Exposed leucine and isoleucine side chains sit beside lysines and arginines at this site on a DUF2147 domain-containing protein from Hyphomicrobiales. A binder therefore faces greasy surface, positive charge and the polar backbone of a strand, all close together. The structures and binding outcomes here are computed, reflecting how good each interface looks in prediction, and none has been tested by experiment.

Target sequence: MMMRRIAALCYISLAGCSALAAQERSPDGVWLRDDGNARVRIAPCGSKLCATNLWIKDTSKGEEVGDRLVMSLDRKSDSELTGTAYDPKRQKTYRITVIVNSTSLTTRGCILGGLLCRGVNWTPAKGG

Starting minibinder, 70 residues: GEKLKIRFADGEIFEADLEKLKEMPKYSPEFVKKLKEKAKHGKELHPNKTKEEVEKLSEDEFIELLASLQ

The two are predicted to dock like this:
């Protein structure tokens, strides 16, 4: 049986206060990669999310404007999504975790079945 | 858990997630422990390959490559 005091306090707090409950955070937006080399838009594309390069500072290593990852993500918490990212240009699929903080993203991309990973931090940026 | 840092010949740095080896029955706990010991004291492994070259390896070939490095 649940403790009466705990249940009553939770009820009164919810009923007596319009405080916002924690909400699911969205990775949608325009983001700057922590190396400064890319601005990327994350937005719905059908039932999935797409990350599209809006701006690339140094294209010499093969990153280009318009390059796109197609992400199939499941939500694991208010702030965390996990799944796959498909790169159609390279025909490769990566395992990816996306953590949405209040003013930033953290992404962790993995190759070789999840054995080999790299983490990236992103901050809000202007679109295109 | 401890991460095994790998610097590829093209300069990219990745981390190997050795916790996934515990899910693979082929690799004994002793083998996994020996690989994790390479990560101690912040050492980077240098396979003398690019990330692109390593992506062509199977998971087993990659794990064997790691085991062979100093």
């Amino acid at each position: 049986m649940m403790m009466r005091r705990i249940a009553a306090l939770c009820y009164i707090s919810l009923a007596g206060c319009s405080a916002l409950a924690a909400q699911e955070r969205s990775p949608d937006g325009v983001w700057l990669r922590d190396d400064g080399n890319a601005r990327v838009r994350i937005a719905p594309c059908g039932s999935k999310l797409c990350a599209t390069n809006l701006w690339i500072k140094d294209t010499s290593k093969g990153e280009e404007v318009g390059d796109r990852l197609v992400m199939s993500l499941d939500r694991k918490s208010d702030s965390e999504l996990t799944g796959t990212a498909y790169d159609p240009k390279r025909q490769k699929t990566y395992r990816i975790t996306v953590i949405v903080n209040s003013t930033s993203l953290t992404t962790r991309g993995c190759i070789l079945g999840g054995l080999l990973c790299r983490g990236v931090n992103w901050t809000p940026a202007k679109g295109g | 858990g401890e991460k095994l840092k790998i610097r590829f010949a093209d300069g990219e740095i990745f981390e190997a997630d050795l916790e996934k080896l515990k899910e693979m029955p082929k690799y004994s706990p002793e083998f996994v422990k020996k690989l994790k010991e390479k990560a101690k004291h912040g050492k980077e492994l240098h396979p003398n390959k690019t990330k692109e070259e390593v992506e062509k390896l199977s998971e087993d070939e990659f794990i064997e490559l790691l085991a062979s490095l100093q």

Initially, the binder's second strand makes backbone hydrogen bonds from Glu15 to target Cys117 and from Asp17 to target Leu115. Binder Glu12 and Glu55 form salt bridges with target Arg118 and Lys92, respectively. Below, residues belong to the binder unless marked as the target's, and each variant is made from, and compared with, the best design so far.

Problem: What happens with glutamine in place of Lys20 and valine in place of Phe62?

Solution: The variant is predicted to bind more tightly, and both mutations are kept. In helix 4, Val62 retains the ring's contact with target Leu112 but trades target Leu116 for Leu115. In helix 1, Lys20 lay against target Gly114, whereas Gln20 grazes target Arg108. Either mutation could be responsible.

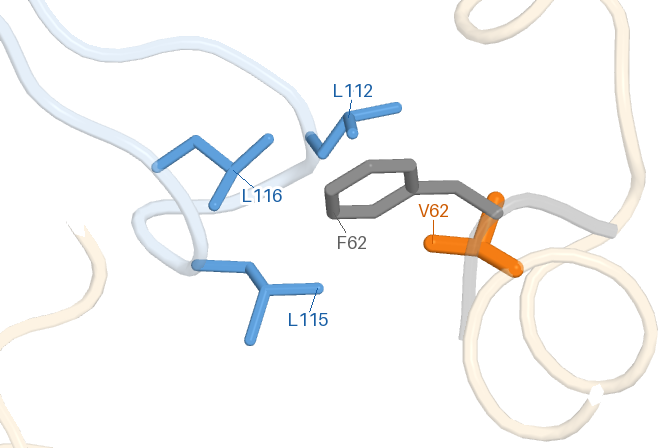
Valine (orange) in place of Phe62 (gray), with target Leu112, Leu115 and Leu116 (blue). These views use one predicted model apiece and draw its polar contacts as dashes; the text follows the consensus of the predictions, so the two can differ.

Problem: What about tryptophan in place of Phe31 and arginine in place of Val62?

Solution: Predicted binding is far weaker, with no reliable placement of the binder. Arginine brings charge to where valine met target Leu112 and Leu115, a likely mismatch. Phe31, in helix 2, had no lasting target contact but may support the fold.

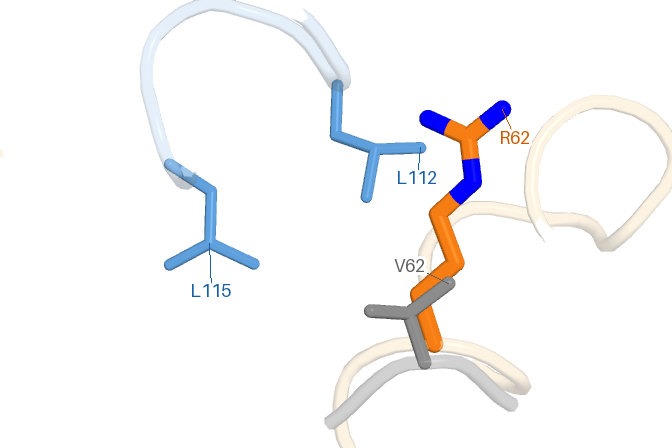
Arginine in place of Val62, overlaid on the earlier pose, with target Leu112 and Leu115.

Problem: How do glutamine in place of Glu55 and phenylalanine in place of Leu66 fare?

Solution: This variant is predicted to bind far more weakly, and its position is uncertain. Glu55, in helix 3, rested against target Ile111, while Leu66, in helix 4, had no persistent target contact. Lost charge or internal crowding could be the cause.

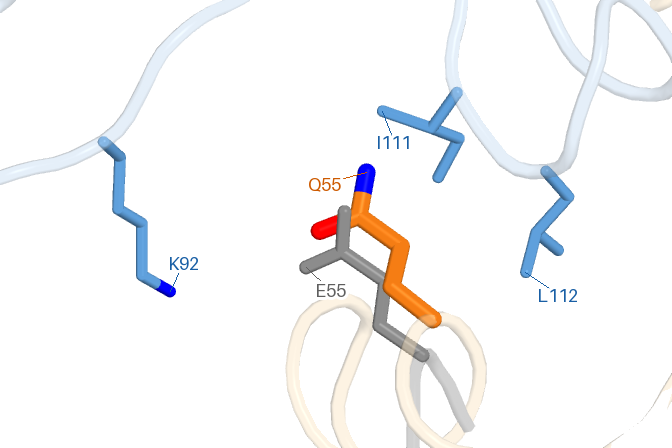
Glutamine in place of Glu55, overlaid on the earlier pose, with target Lys92 and Ile111.

Problem: What follows from lysine in place of Leu21 and phenylalanine in place of Tyr27?

Solution: Much weaker binding is predicted, without a dependable pose. Leu21, in helix 1, only brushed target Leu115, and loop residue Tyr27 had no regular target partner, so the contacts explain little.

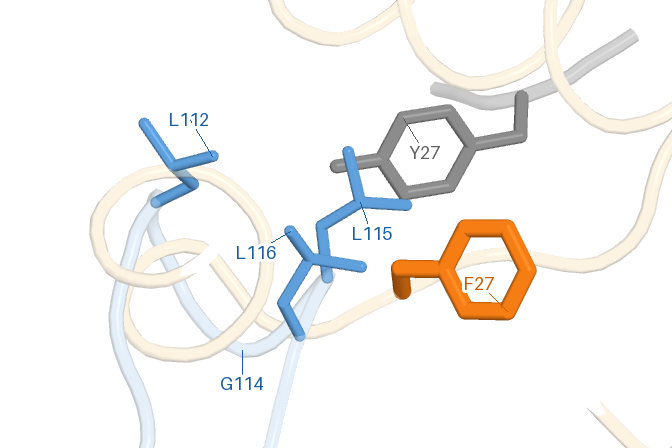
Phenylalanine in place of Tyr27, overlaid on the earlier pose, with target Gly114 and Leu115.

Problem: What do methionine in place of Phe14 and valine in place of Gln20 do?

Solution: The variant is predicted to bind about as tightly and is not kept. In strand 2, Met14 preserves contact with target Ile111, Leu116 and Cys117, though not Arg118, suggesting that a flexible nonpolar chain can do much of the ring's work. Val20 skims target Gly114 and Leu115 instead of Arg108.

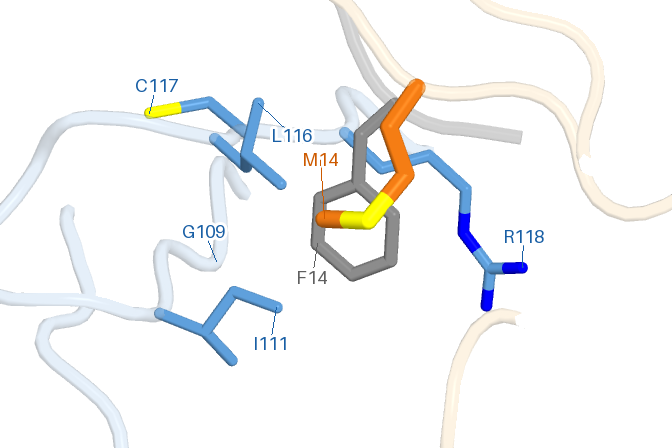
Methionine in place of Phe14, with target Ile111, Leu116, Cys117 and Arg118.

Problem: What comes of tyrosine in place of both Lys51 and Leu66?

Solution: The design is predicted to bind much more weakly and cannot be placed reliably. Lys51, in helix 3, leaned on target Ile111, while Leu66 lay outside the interface. A bulky ring may fit poorly at either position.

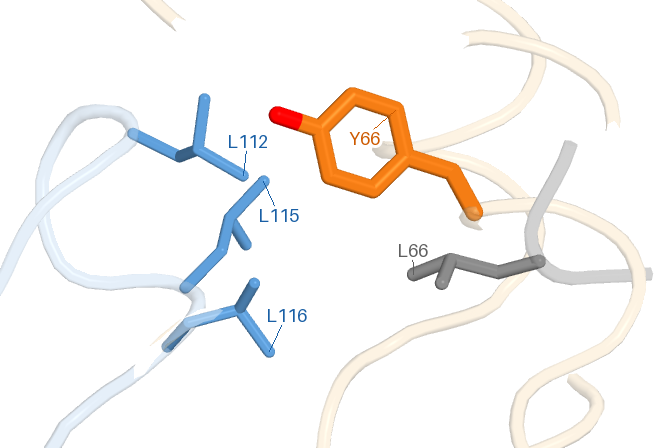
Tyrosine in place of Leu66, with target Leu112, Leu115 and Leu116.

Problem: How about isoleucine in place of Glu15 and tryptophan in place of Tyr27?

Solution: Predicted binding weakens sharply, leaving the pose unresolved. Glu15 bonded to target Cys117 through backbone atoms that isoleucine also has, and Tyr27 made no lasting target contact, so the cause is unclear.

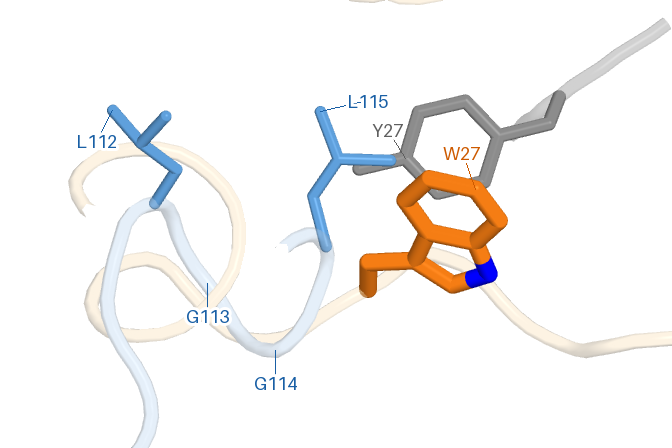
Tryptophan in place of Tyr27, overlaid on the earlier pose, with target Leu112 and Leu115.

Problem: What results from methionine in place of Phe8 and glutamate in place of Phe31?

Solution: Far weaker binding is expected, and no trustworthy arrangement emerges. Phe8, in strand 1, covered target Leu116, whereas Phe31 did not engage the target. Removing both rings while adding a charge may unsettle the binder's core.

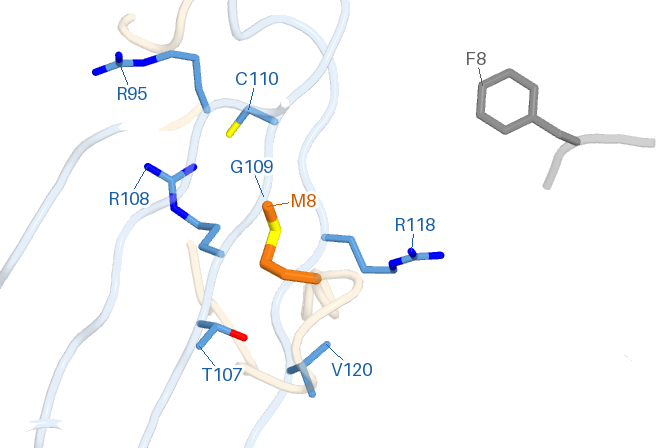
Methionine in place of Phe8, overlaid on the earlier pose, with target Arg108 and Arg118.

Problem: How do histidine in place of Glu12 and leucine in place of Phe14 compare?

Solution: The variant is predicted to bind more weakly, and its pose shifts. His12 loses the salt bridge to target Arg118, while Leu14 keeps target Ile111, Leu116 and Arg118 but loses Cys117. Either change to strand 2 might contribute.

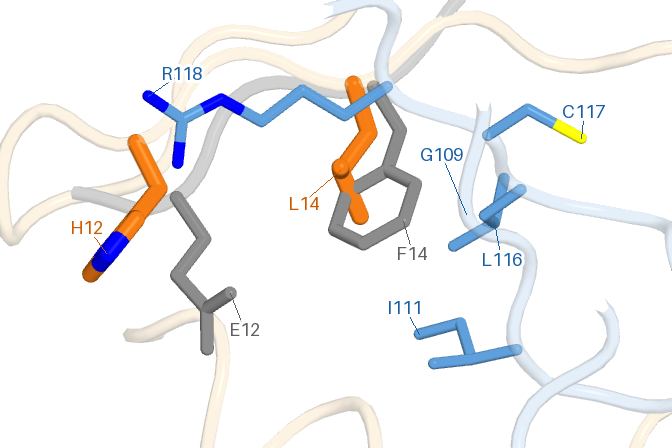
Histidine in place of Glu12 and leucine in place of Phe14, with target Cys117 and Arg118.

Problem: What happens with isoleucine in place of Ala16 and serine in place of Glu55?

Solution: Modelled binding is much weaker, with no settled pose. Ala16, in strand 2, lightly touched target Leu115 and Leu116. Branched isoleucine may fit awkwardly there, or serine may fall short of target Ile111.

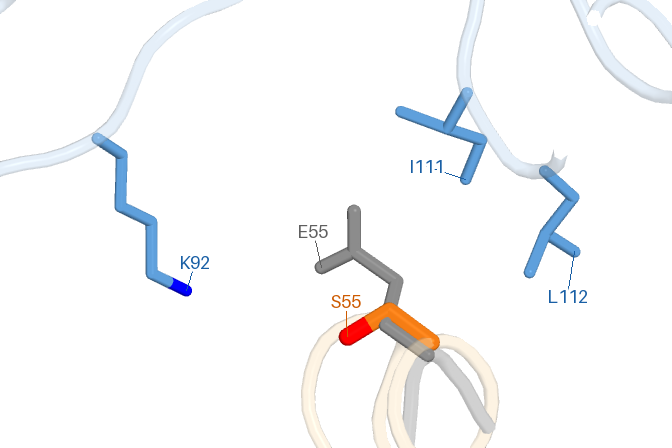
Serine in place of Glu55, overlaid on the earlier pose, with target Lys92 and Ile111.

Problem: What about leucine in place of Glu55 and isoleucine in place of Val62?

Solution: This variant is predicted to bind far more weakly, its placement uncertain. The old side chains met target Ile111, Leu112 and Leu115, so extra greasiness apparently does not ensure a fit, even beside nonpolar partners.

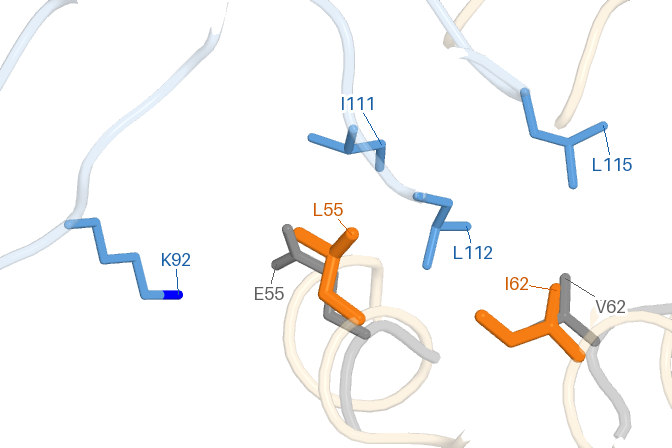
Leucine in place of Glu55 and isoleucine in place of Val62, overlaid on the earlier pose, with target Ile111 and Leu115.

Problem: What do aspartate in place of Ala9 and leucine in place of Glu12 do?

Solution: Tighter binding is predicted, and both mutations carry forward. Leu12 exchanges the salt bridge for a glancing contact with target Arg118, while Ile13 gains a backbone hydrogen bond to that arginine, which may compensate. Loop position 9 still has no steady target partner.

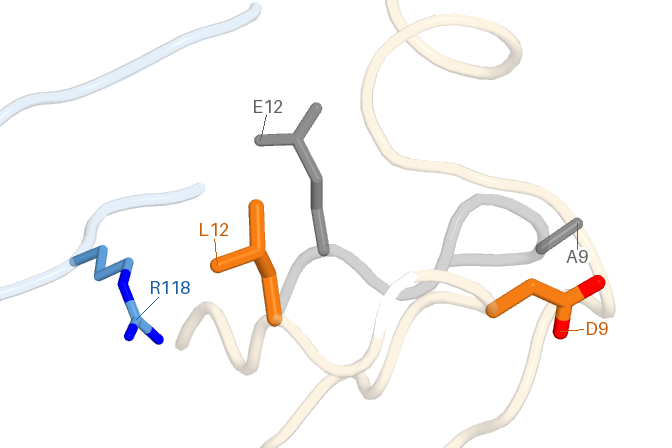
Leucine in place of Glu12 and aspartate in place of Ala9, with target Arg118.

Problem: How do glutamine in place of Phe14 and tryptophan in place of Val54 fare?

Solution: The prediction is for far weaker binding, with no credible pose. Polar glutamine probably suits target Ile111 and Leu116 less than phenylalanine did. Tryptophan may also crowd helix 3, where Val54 just reached target Leu112.

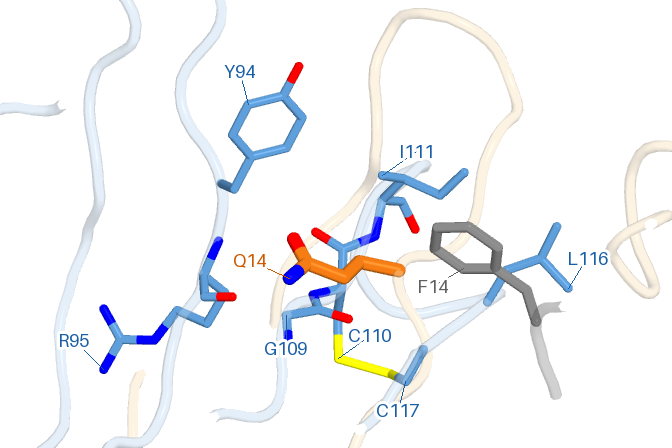
Glutamine in place of Phe14, overlaid on the earlier pose, with target Ile111 and Leu116.

Problem: What follows from aspartate in place of Glu55 and alanine in place of Leu66?

Solution: The variant is predicted to bind much more weakly and has no reliable placement. Glu55 lay against target Ile111, and Leu66 grazes target Leu115 in the best design so far. Shortening either could leave a gap.

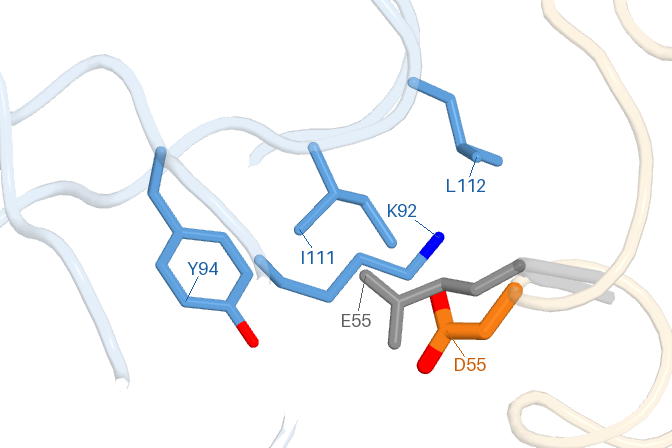
Aspartate in place of Glu55, with target Lys92, Tyr94 and Ile111.

Problem: What comes of leucine in place of Ile6 and threonine in place of Phe8?

Solution: Predicted binding weakens. Both strand 1 residues pressed against target Leu116, which Leu6 now only skims and Thr8 no longer holds. Ile13 loses its hydrogen bond, and Phe14 leaves target Ile111 and Cys117. New contacts from Gln20 to target Gly114 and Leu115 apparently cannot compensate.

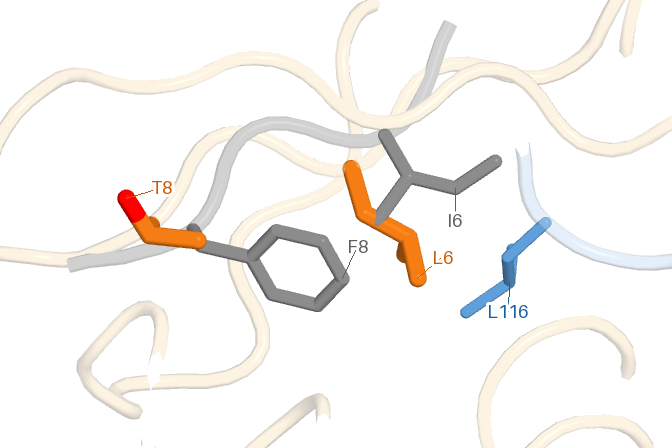
Leucine in place of Ile6 and threonine in place of Phe8, with target Leu116.

Problem: How about phenylalanine in place of Ala16 and asparagine in place of Lys56?

Solution: The variant is predicted to bind more tightly, and both mutations are kept. Phe16 lies against target Leu115 and Leu116, plausibly filling space that alanine left open. Asn56, in helix 3, newly brushes target Lys92. Leu12 settles onto target Arg118 and Gln20 onto target Leu115, although Lys3 nears the like charge of target Arg108. Neither mutation can be credited alone.

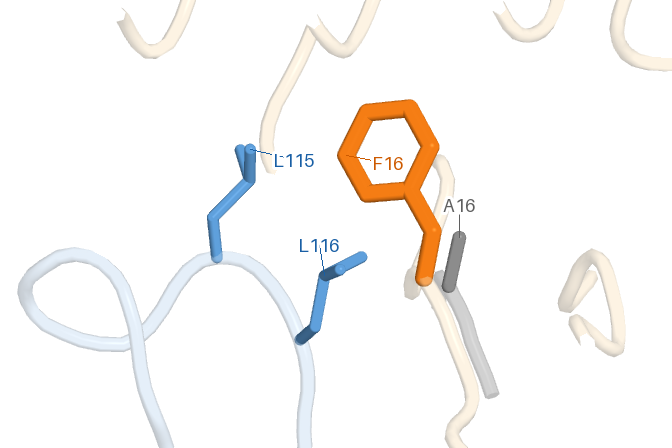
Phenylalanine in place of Ala16, with target Leu115 and Leu116.

Problem: What results from alanine in place of Asp9 and aspartate in place of Glu55?

Solution: Much weaker binding is predicted, in a shifted pose. Asp55 trades target Ile111 for hydrogen bonds with target Lys92 and Tyr94, while position 9 stays outside the interface. Target Leu115 loses its hydrogen bond from Gln20 and its contacts with Glu59 and Val62, meeting Leu21, Met24 and Tyr27 instead. The rearrangement seems to cost more than the new bonds return.

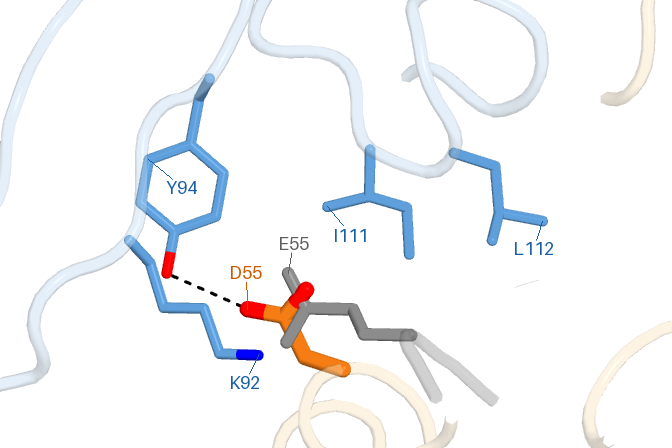
Aspartate in place of Glu55, with target Lys92, Tyr94 and Ile111.

Problem: What happens with methionine in place of Phe16 and aspartate in place of Glu59?

Solution: This design is predicted to bind more weakly. Met16 still covers target Leu115 and Leu116, but the shorter Asp59, in helix 4, lets go of target Leu115, as do Gln20 and Val62. Uncovering that leucine is a plausible cause.

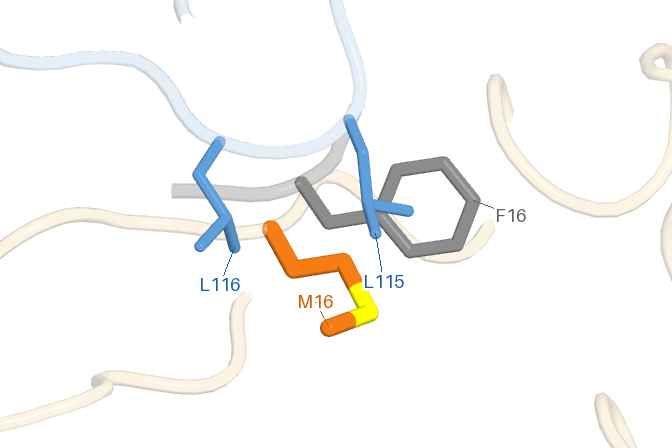
Methionine in place of Phe16, with target Leu115 and Leu116.

Problem: What do aspartate in place of Glu55 and arginine in place of Leu57 do?

Solution: Computed binding is far weaker, and the pose is doubtful. Aspartate may again miss target Ile111, while arginine adds charge where loop residue Leu57 brushed target Leu112.

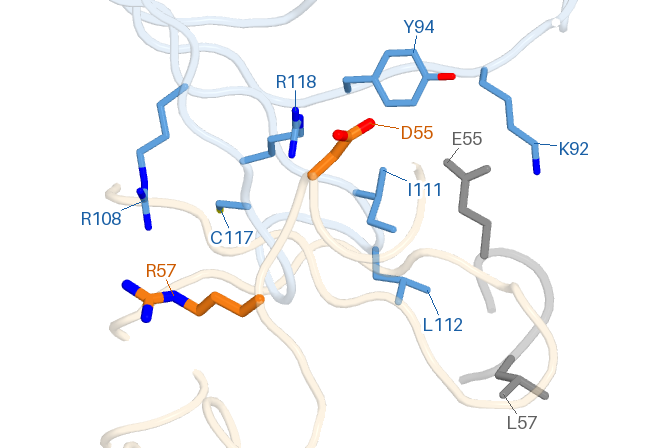
Aspartate in place of Glu55 and arginine in place of Leu57, overlaid on the earlier pose, with target Ile111 and Leu112.

The best design overall carries Asp9, Leu12, Phe16, Gln20, Asn56 and Val62. It is predicted to bind far more tightly than the start, with a confidently modelled interface.

Final sequence: GEKLKIRFDDGLIFEFDLEQLKEMPKYSPEFVKKLKEKAKHGKELHPNKTKEEVENLSEDEVIELLASLQ

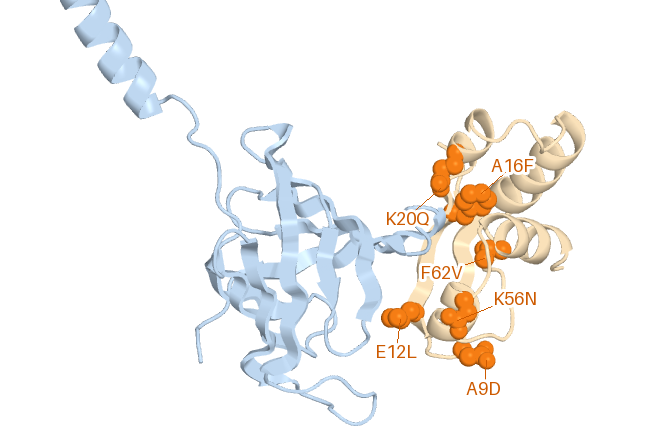
The final complex, with the target pale blue, the binder pale orange and the changed side chains as orange spheres.

The predictions favor a binder strand that hydrogen-bonds through its backbone, from Ile13 to target Arg118 and from Glu15 to target Cys117, and that presents nonpolar side chains. Leu12 lies along target Arg118, Phe14 (or perhaps methionine) covers target Ile111 and Leu116, and Phe16 covers target Leu115 and Leu116. They also favor surrounding target Leu115 with hydrogen-bonding Gln20, long Glu59 and aliphatic Val62 and Ile63, while keeping Glu55 against target Ile111.

Every variant that replaces Glu55, even with aspartate, is predicted to bind far more weakly. The predictions also disfavor polar residues at positions 8 and 14, charge at 62, shortening at 59, and changes to Tyr27, Phe31 or Leu66. Because the mutations come in pairs, each of these cautions remains an inference.